Scientist: How does an antibody grip a largely helical patch crowded with carboxylates, which are costly to strip of water? The target is a bacteriocin immunity protein from Companilactobacillus: MKYNKETADKILKLTNECLDDPEISSDEKLNSLLGELNQKVKYQKRFKNSTGLRKQVGKYVRKHGFQMPQKLSDLLEALSEANANSGSKRNWLSGFQN

The starting antibody Fv, numbered sequentially along each chain, is: VH: QVQLQESGPGLVQPSQSLSITCTVSGFSHTDRRVHWVRQSPGKGLEWLGVIKSSGSTSYNAAFISRLSISKDNSKSQVFFKMNSLQTNDTAIYFCVRMPYGAGYEHYWGQGTLVTVSA VL: DVLMTQTPLSLPVSLGDQASISCRSSQTVLSKYGNNFLEWYLQKPGQSPKLLIYKGSNRASGVPDRFSGSGSGTDFTLKISRVEAADLGVYYCFQDLHIPLTFGGGTKLEIK

The two are predicted to dock like this:
Amino acid sequence: MKYNKETADKILKLTNECLDDPEISSDEKLNSLLGELNQKVKYQKRFKNSTGLRKQVGKYVRKHGFQMPQKLSDLLEALSEANANSGSKRNWLSGFQN
Amino acid sequence: QVQLQESGPGLVQPSQSLSITCTVSGFSHTDRRVHWVRQSPGKGLEWLGVIKSSGSTSYNAAFISRLSISKDNSKSQVFFKMNSLQTNDTAIYFCVRMPYGAGYEHYWGQGTLVTVSA
Amino acid sequence: DVLMTQTPLSLPVSLGDQASISCRSSQTVLSKYGNNFLEWYLQKPGQSPKLLIYKGSNRASGVPDRFSGSGSGTDFTLKISRVEAADLGVYYCFQDLHIPLTFGGGTKLEIK
Repeated sequence: MKYNKETADKILKLTNECLDDPEISSDEKLNSLLGELNQKVKYQKRFKNSTGLRKQVGKYVRKHGFQMPQKLSDLLEALSEANANSGSKRNWLSGFQN
Repeated sequence: QVQLQESGPGLVQPSQSLSITCTVSGFSHTDRRVHWVRQSPGKGLEWLGVIKSSGSTSYNAAFISRLSISKDNSKSQVFFKMNSLQTNDTAIYFCVRMPYGAGYEHYWGQGTLVTVSA
Repeated sequence: DVLMTQTPLSLPVSLGDQASISCRSSQTVLSKYGNNFLEWYLQKPGQSPKLLIYKGSNRASGVPDRFSGSGSGTDFTLKISRVEAADLGVYYCFQDLHIPLTFGGGTKLEIK
């Protein structure tokens, strides 16, 4: 399902902050995925590749002294929350009703 | 692909204000950060400031008292305003999309010459 | 402000020569995440600067492999292995780690 406006706006804000940060945006693979994230959320209000993004963030962290930039952490948390809300409609109670 | 184009007055009298509009066309990166840089014979290339995707700005301290950068994302435009111009502000003014996106590409406008003379 | 000092200011060459340009910064441009925020530009007469090298040593798209960047921290070098007429112009180094962002004074590559 599509993100609501508040969720989409939060994710877009955090994504653009990451893209504006030269520490993050100068990593080509992260920059490409963040660009995809921006486009998907801006025009489709949904992003399905959170696993791929987490994988590339992990690679970034290992290449860069095992330090997680706060902006990336905040973005990943926002995405996890947004996608878990879709999944939480399918919790045990929703599962009985489906 | 992506193009940036500056438009401004060309000639300004001392003590007047300068306004330049940077129009971004091509791929939709209009909500990314845009920098302003000027080039003069005496001082070479000088970074003036940046507006980020959030709309927040950072300015070179030497210009902060008289410089304002803003944008209108719906029109793909970034606005540069500098007050109290003097003859040593004569320069070519550039808007610049500095690196992010696929390929780590910088996009510079072609620049607009601003001459400040009495 | 971070001072960017380029040497030499002028570099006369013959076509086919190797050229070497130095850039030194008054503060490190190596970030806490291990990125060197040092770029090299070429500006030809009447044109906007064009990016050659980013993060100290990476060639920008379309830049021939005769251009190479090296160095870390405060000391950086741009080398051109065989100078061509298209390489003539003014070279600038640029740091984008510290506000205000600052350029070197330029190195003019010109024919002897």

Colleague: All structures and binding effects here are predictions from modelled interfaces, rather than measurements. The starting design has no reliable placement on the target. Each round is compared with the parent sequence, the best design so far.

Scientist: What does heavy S53Y do in CDR-H2?

Colleague: It is predicted to be advantageous and is carried forward. The antibody now settles into a defined position, with the tyrosine against target N16 and its backbone hydrogen-bonded to target D20. The ring plausibly supplies a packing surface that serine lacks.

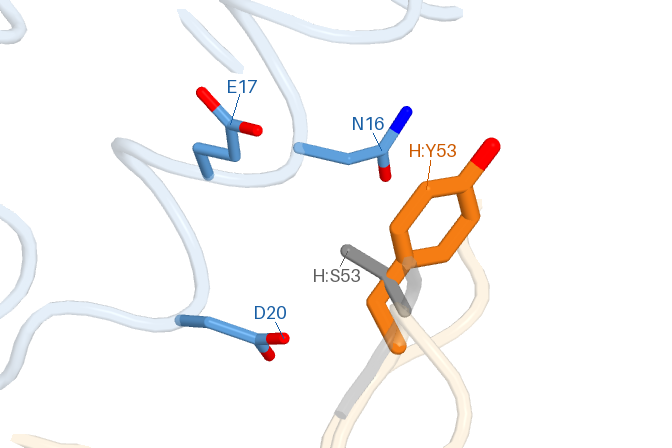
Heavy S53Y is shown by target N16, E17 and D20, with the old side chain gray, the new one orange and target residues blue. Here and below, any dashes link polar atoms that lie close in one sampled model; the description keeps to bonds found in a majority of the models.

Scientist: What about light Y33T in CDR-L1 with light L97K in CDR-L3?

Colleague: Predicted binding is much weaker, so the parent sequence stays. Light Y33 rests against target E23, H64, Q67 and P69, whereas light L97 makes no consistent contact. The variant cannot be placed reliably. Losing the ring is a likely cause, though the lysine could contribute.

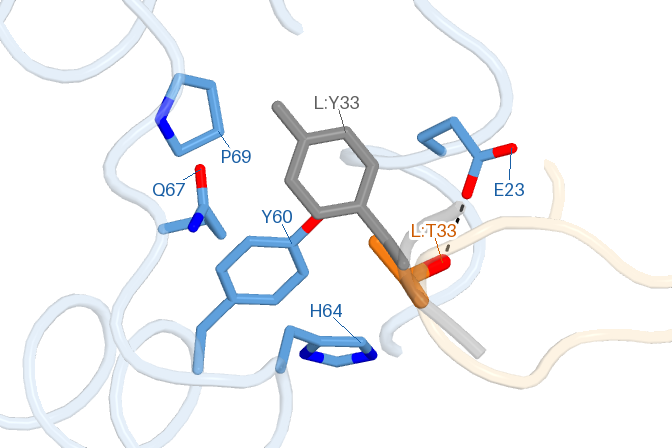
Light Y33T is shown with target E23, H64, Q67 and P69.

Scientist: And heavy S54E, in CDR-H2?

Colleague: Predicted affinity increases, and the replacement is kept. Serine only grazes target D20, and glutamate puts a like charge near it, so the local contact does not explain the gain. The benefit may be indirect: heavy R33 gains a salt bridge to target D20, and heavy Y53 extends its packing to target E17 and D20. Meanwhile, heavy T30 loses its contact with target N38, and heavy R32 its hydrogen bond to target N31.

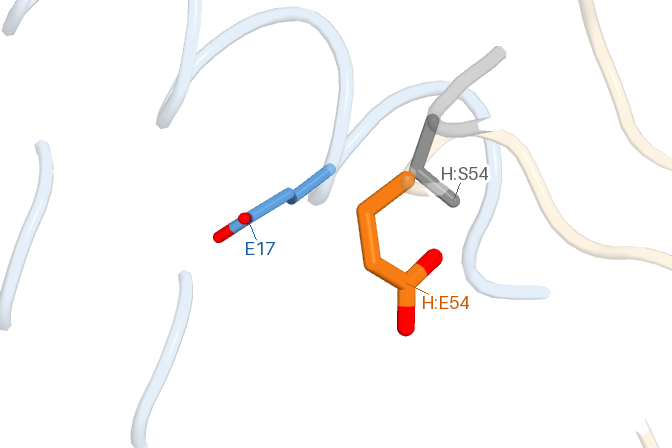
Heavy S54E appears beside target E17.

Scientist: How does heavy R33S fare in CDR-H1?

Colleague: It is strongly disfavored by the calculation and is dropped. Besides its salt bridge, the arginine hydrogen-bonds with target D20 and lies against D20 and P22. With serine, no dependable binding arrangement emerges, presumably because it lacks both the reach and the charge.

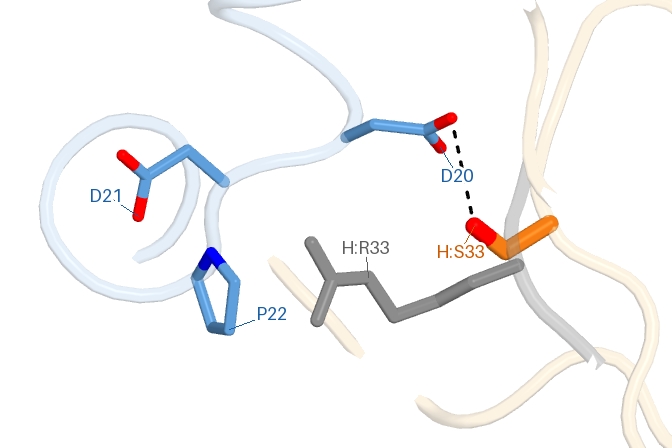
Heavy R33S is drawn with target D20, D21 and P22.

Scientist: What happens with heavy R33Q and light Y33L together?

Colleague: Predicted affinity is much lower, and neither is kept. Glutamine preserves a hydrogen bond to the backbone of target D20 but loses the salt bridge and packing. Leucine touches target E23, H64 and Q67 but no longer P69. Heavy Y53 also loses its packing with target E17 and D20. Either replacement could be responsible.

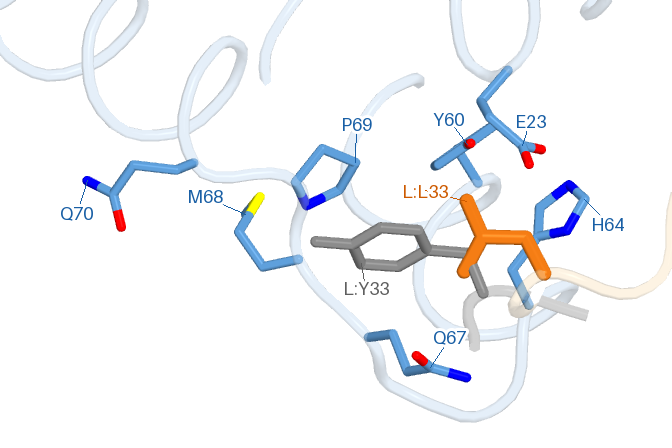
Light Y33L is shown among target E23, H64, Q67 and P69.

Scientist: And light Y33R with light Y54W, a framework position?

Colleague: Predicted affinity decreases, leaving the parent sequence in place. Tryptophan makes fuller contact with target S26, but arginine gives up packing against target Q67 while touching E23, H64 and P69. Light K32 loses its hydrogen bond to target Q67, and light N35 those to target H64 and the E23 backbone. Disturbing CDR-L1 may outweigh the added packing.

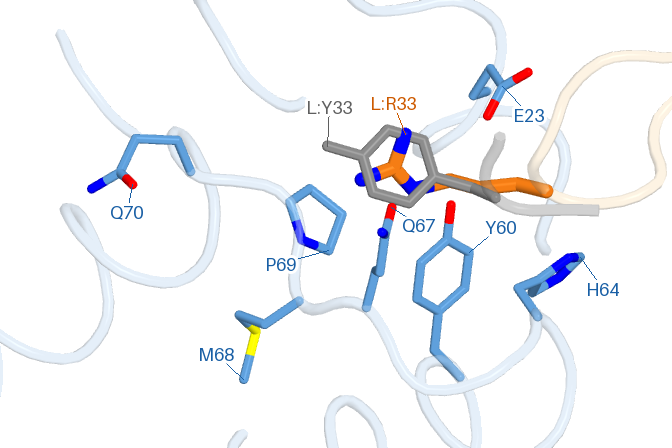
Light Y33R appears with target E23, H64, Q67 and P69.

Scientist: What of heavy R33K, heavy Y104R in CDR-H3, light Y33R and light N35D?

Colleague: The set is predicted to be severely damaging and is discarded. No clear placement remains. In the parent sequence, heavy Y104 leans on target S26, and light N35 hydrogen-bonds to target E23 and H64. Aspartate there might repel E23, while lysine keeps arginine's charge without its hydrogen-bonding geometry. These effects cannot be separated.

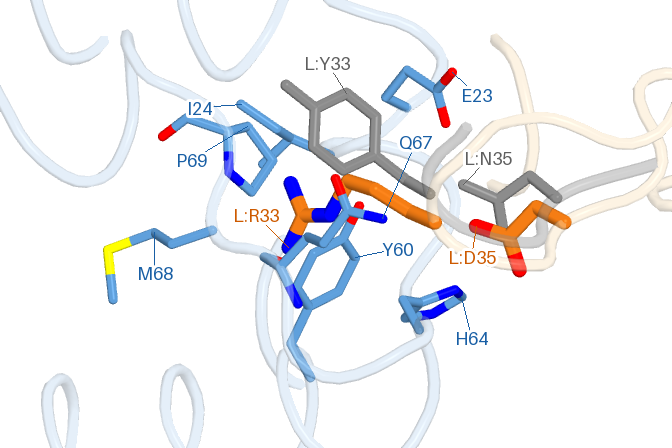
Light Y33R and N35D are overlaid on the parent sequence's pose near target E23, H64 and Q67.

Scientist: How about heavy R32G, Y53F, Y100Q and G101D, spanning the heavy CDRs?

Colleague: Predicted binding is far weaker, so none is retained. In the parent sequence, heavy R32 contacts target L19, heavy Y100 contacts target P22, and heavy G101 shares a backbone hydrogen bond with target S25. The variant's position is uncertain. Lost packing and added negative charge may both hurt, and the hydroxyl removed from heavy Y53 cannot be judged separately.

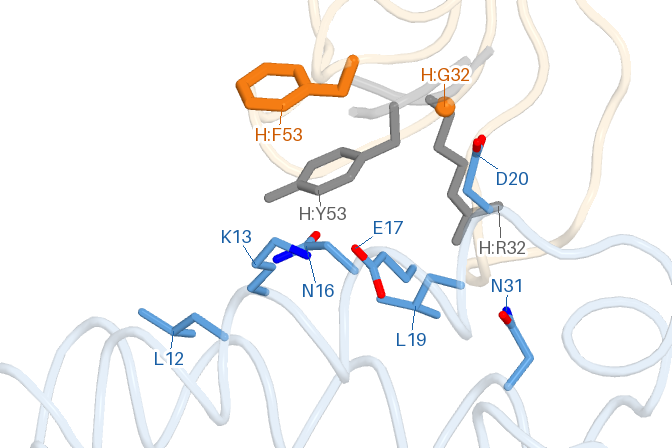
Heavy Y53F and R32G are overlaid on the parent sequence's pose near target N16, E17, L19 and D20.

Scientist: What about heavy K52D in CDR-H2 with light Y33T?

Colleague: The calculation strongly disfavors the pair, and the parent sequence stands. Heavy K52 just brushes target D20, so aspartate could introduce repulsion, while threonine again removes the light-chain ring. Without a trustworthy model of the complex, both explanations are tentative.

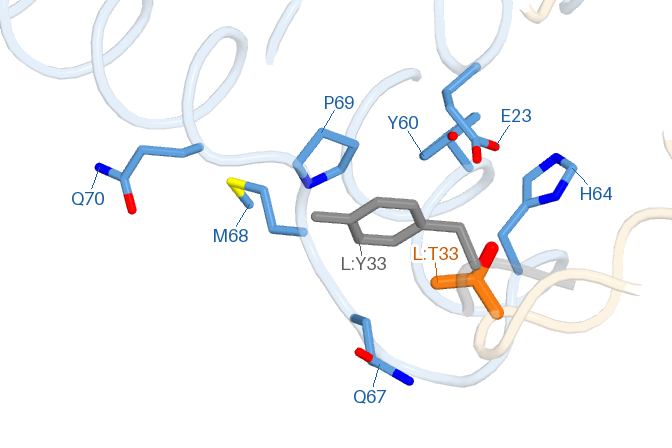
Light Y33T is overlaid on the parent sequence's pose beside target E23, H64, Q67 and P69.

Scientist: And light Y33F with its neighbor, light G34V?

Colleague: Predicted affinity is higher, and both join the parent sequence. Phenylalanine keeps tyrosine's packing and its backbone hydrogen bond to target H64, and adds contact with target M68. Valine nestles against H64, which glycine hardly reaches. The hydroxyl seems dispensable in this pairing, though neither replacement can take sole credit.

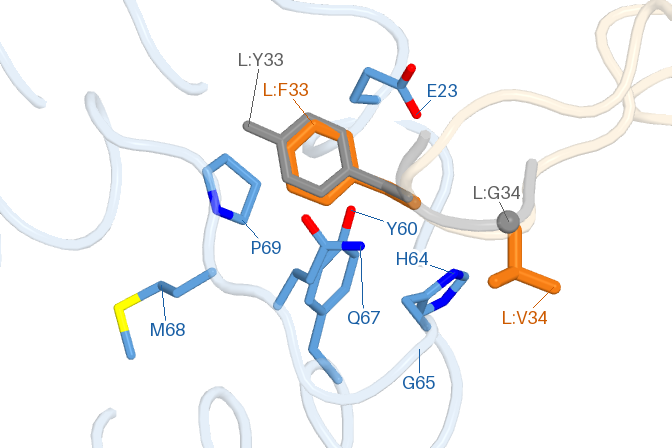
Light Y33F and G34V are shown with target E23, H64, Q67, M68 and P69.

Scientist: What comes of heavy P99I, A102F and E105Q in CDR-H3, plus light G56A in CDR-L2?

Colleague: Predicted binding is stronger, and all are carried forward. Heavy A102 only skims target E28 and N31, whereas the backbones of heavy F102 and G103 now hydrogen-bond to E28. The other replaced positions make no steady contact before or after. Light K55 gains hydrogen bonds to target S26, although light N35 loses some of its own and heavy R33 leaves target P22. This suggests a loop adjustment, with no single replacement established as the cause.

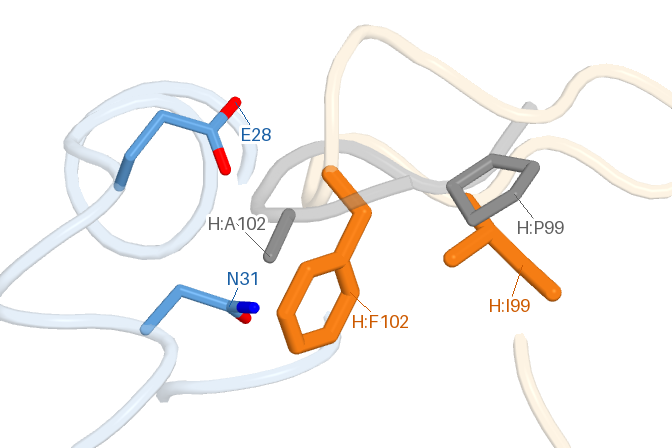
Heavy A102F and P99I appear with target E28 and N31.

Scientist: What does heavy R33Y do?

Colleague: Predicted affinity decreases sharply, so arginine stays. Tyrosine still touches target D20 and hydrogen-bonds to its backbone, but the salt bridge disappears, as does the bond from heavy F102 to target E28. Bulk apparently cannot stand in for the charge.

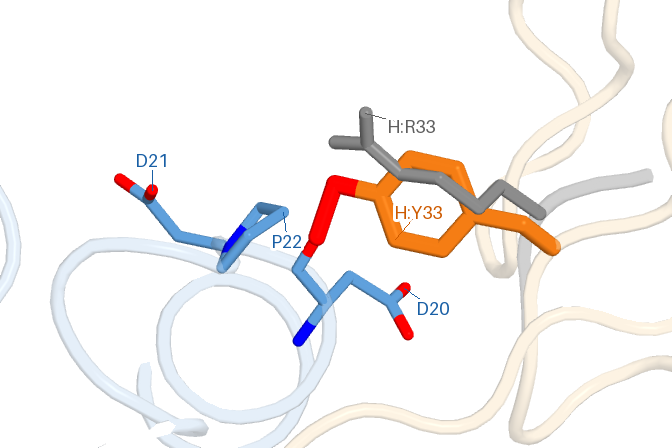
Heavy R33Y is drawn beside target D20, D21 and P22.

Scientist: And heavy Y53K?

Colleague: It is predicted to be highly damaging and is not kept. Lysine retains the contacts with target N16 and D20 but loses E17 and forms no salt bridge. Heavy Y100 also loses its packing with target S25 and S26. Despite the nearby acids, this position seems to need a broad ring more than a positive charge.

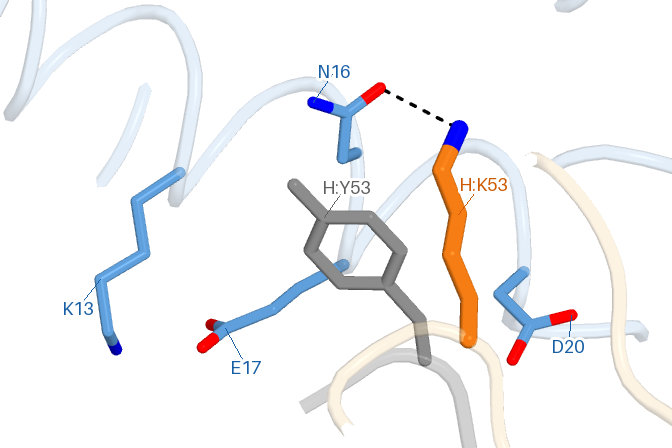
Heavy Y53K is shown with target K13, N16, E17 and D20.

Scientist: How does a round with heavy R32A, Y53K and G101E and light F37M turn out?

Colleague: Predicted affinity is far lower, and the parent sequence is unchanged. The variant finds no settled position. Heavy R32 had contacted target L19 and D20, and light F37, in CDR-L1, target P22 and E23. Glutamate replaces a glycine near target E28, risking repulsion. Heavy Y53K is already disfavored alone, so the others' roles are unclear.

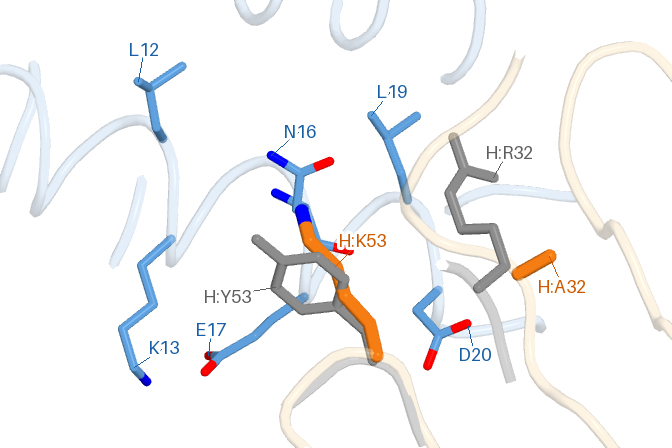
Heavy Y53K and R32A are overlaid on the parent sequence's pose near target N16, E17, L19 and D20.

Scientist: What about heavy R33E and F102Q with light S31E and F33L?

Colleague: The combination is strongly disfavored by the calculation and is set aside. No convincing complex emerges. Glutamates replace heavy R33, which pairs with target D20, and light S31, which hydrogen-bonds to target E23, so repulsion is plausible. Removing the phenylalanine rings may add to the cost.

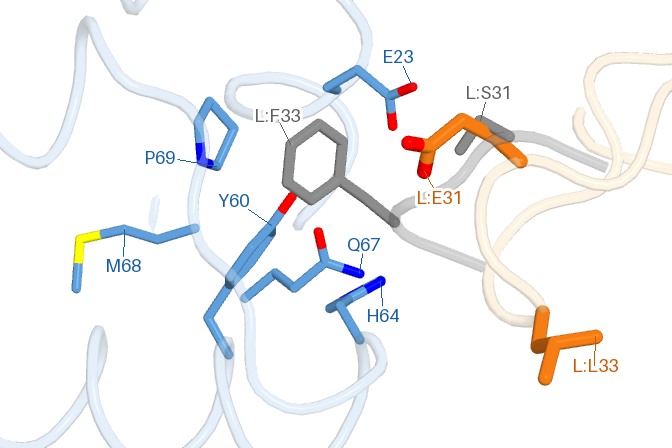
Light F33L and S31E are overlaid on the parent sequence's pose near target E23, Q67, M68 and P69.

Scientist: Which design is best overall?

Colleague: It carries heavy S53Y, S54E, P99I, A102F and E105Q with light Y33F, G34V and G56A. Its predicted binding is far stronger than the starting design's, and its interface is modelled with confidence. Its sequence is: VH: QVQLQESGPGLVQPSQSLSITCTVSGFSHTDRRVHWVRQSPGKGLEWLGVIKYEGSTSYNAAFISRLSISKDNSKSQVFFKMNSLQTNDTAIYFCVRMIYGFGYQHYWGQGTLVTVSA VL: DVLMTQTPLSLPVSLGDQASISCRSSQTVLSKFVNNFLEWYLQKPGQSPKLLIYKASNRASGVPDRFSGSGSGTDFTLKISRVEAADLGVYYCFQDLHIPLTFGGGTKLEIK

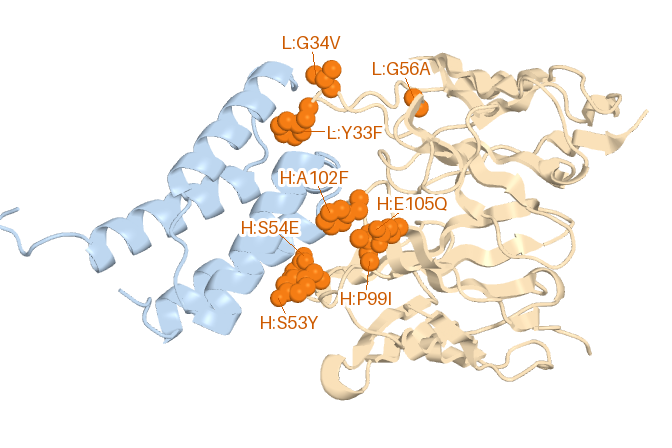
The final complex shows the target in pale blue and the binder in pale orange, with side chains that differ from the start as orange spheres.

Scientist: What does this target want from a binder?

Colleague: Single replacements give the clearest guidance: the predictions favor arginine at heavy 33, paired with target D20, and tyrosine at heavy 53, across target N16, E17 and D20. Combined replacements suggest an aromatic ring at light 33 against target E23 and Q67 to P69, with a small hydrophobic side chain at light 34 against target H64. In support, heavy Y100 and Y104 and light F37 cover the stretch from target P22 to S26, light S31 and N35 offer neutral hydrogen-bond partners to target E23, and the CDR-H3 backbone engages target E28.

The predictions argue against losing that arginine or trading the rings at heavy 53 and light 33 for small or flexible side chains. New acids near the target's carboxylates deserve caution, although they are disfavored only in combinations and heavy E54 is an exception. Positive charge alone is not enough: the predictions favor a well-placed salt bridge surrounded by aromatic packing.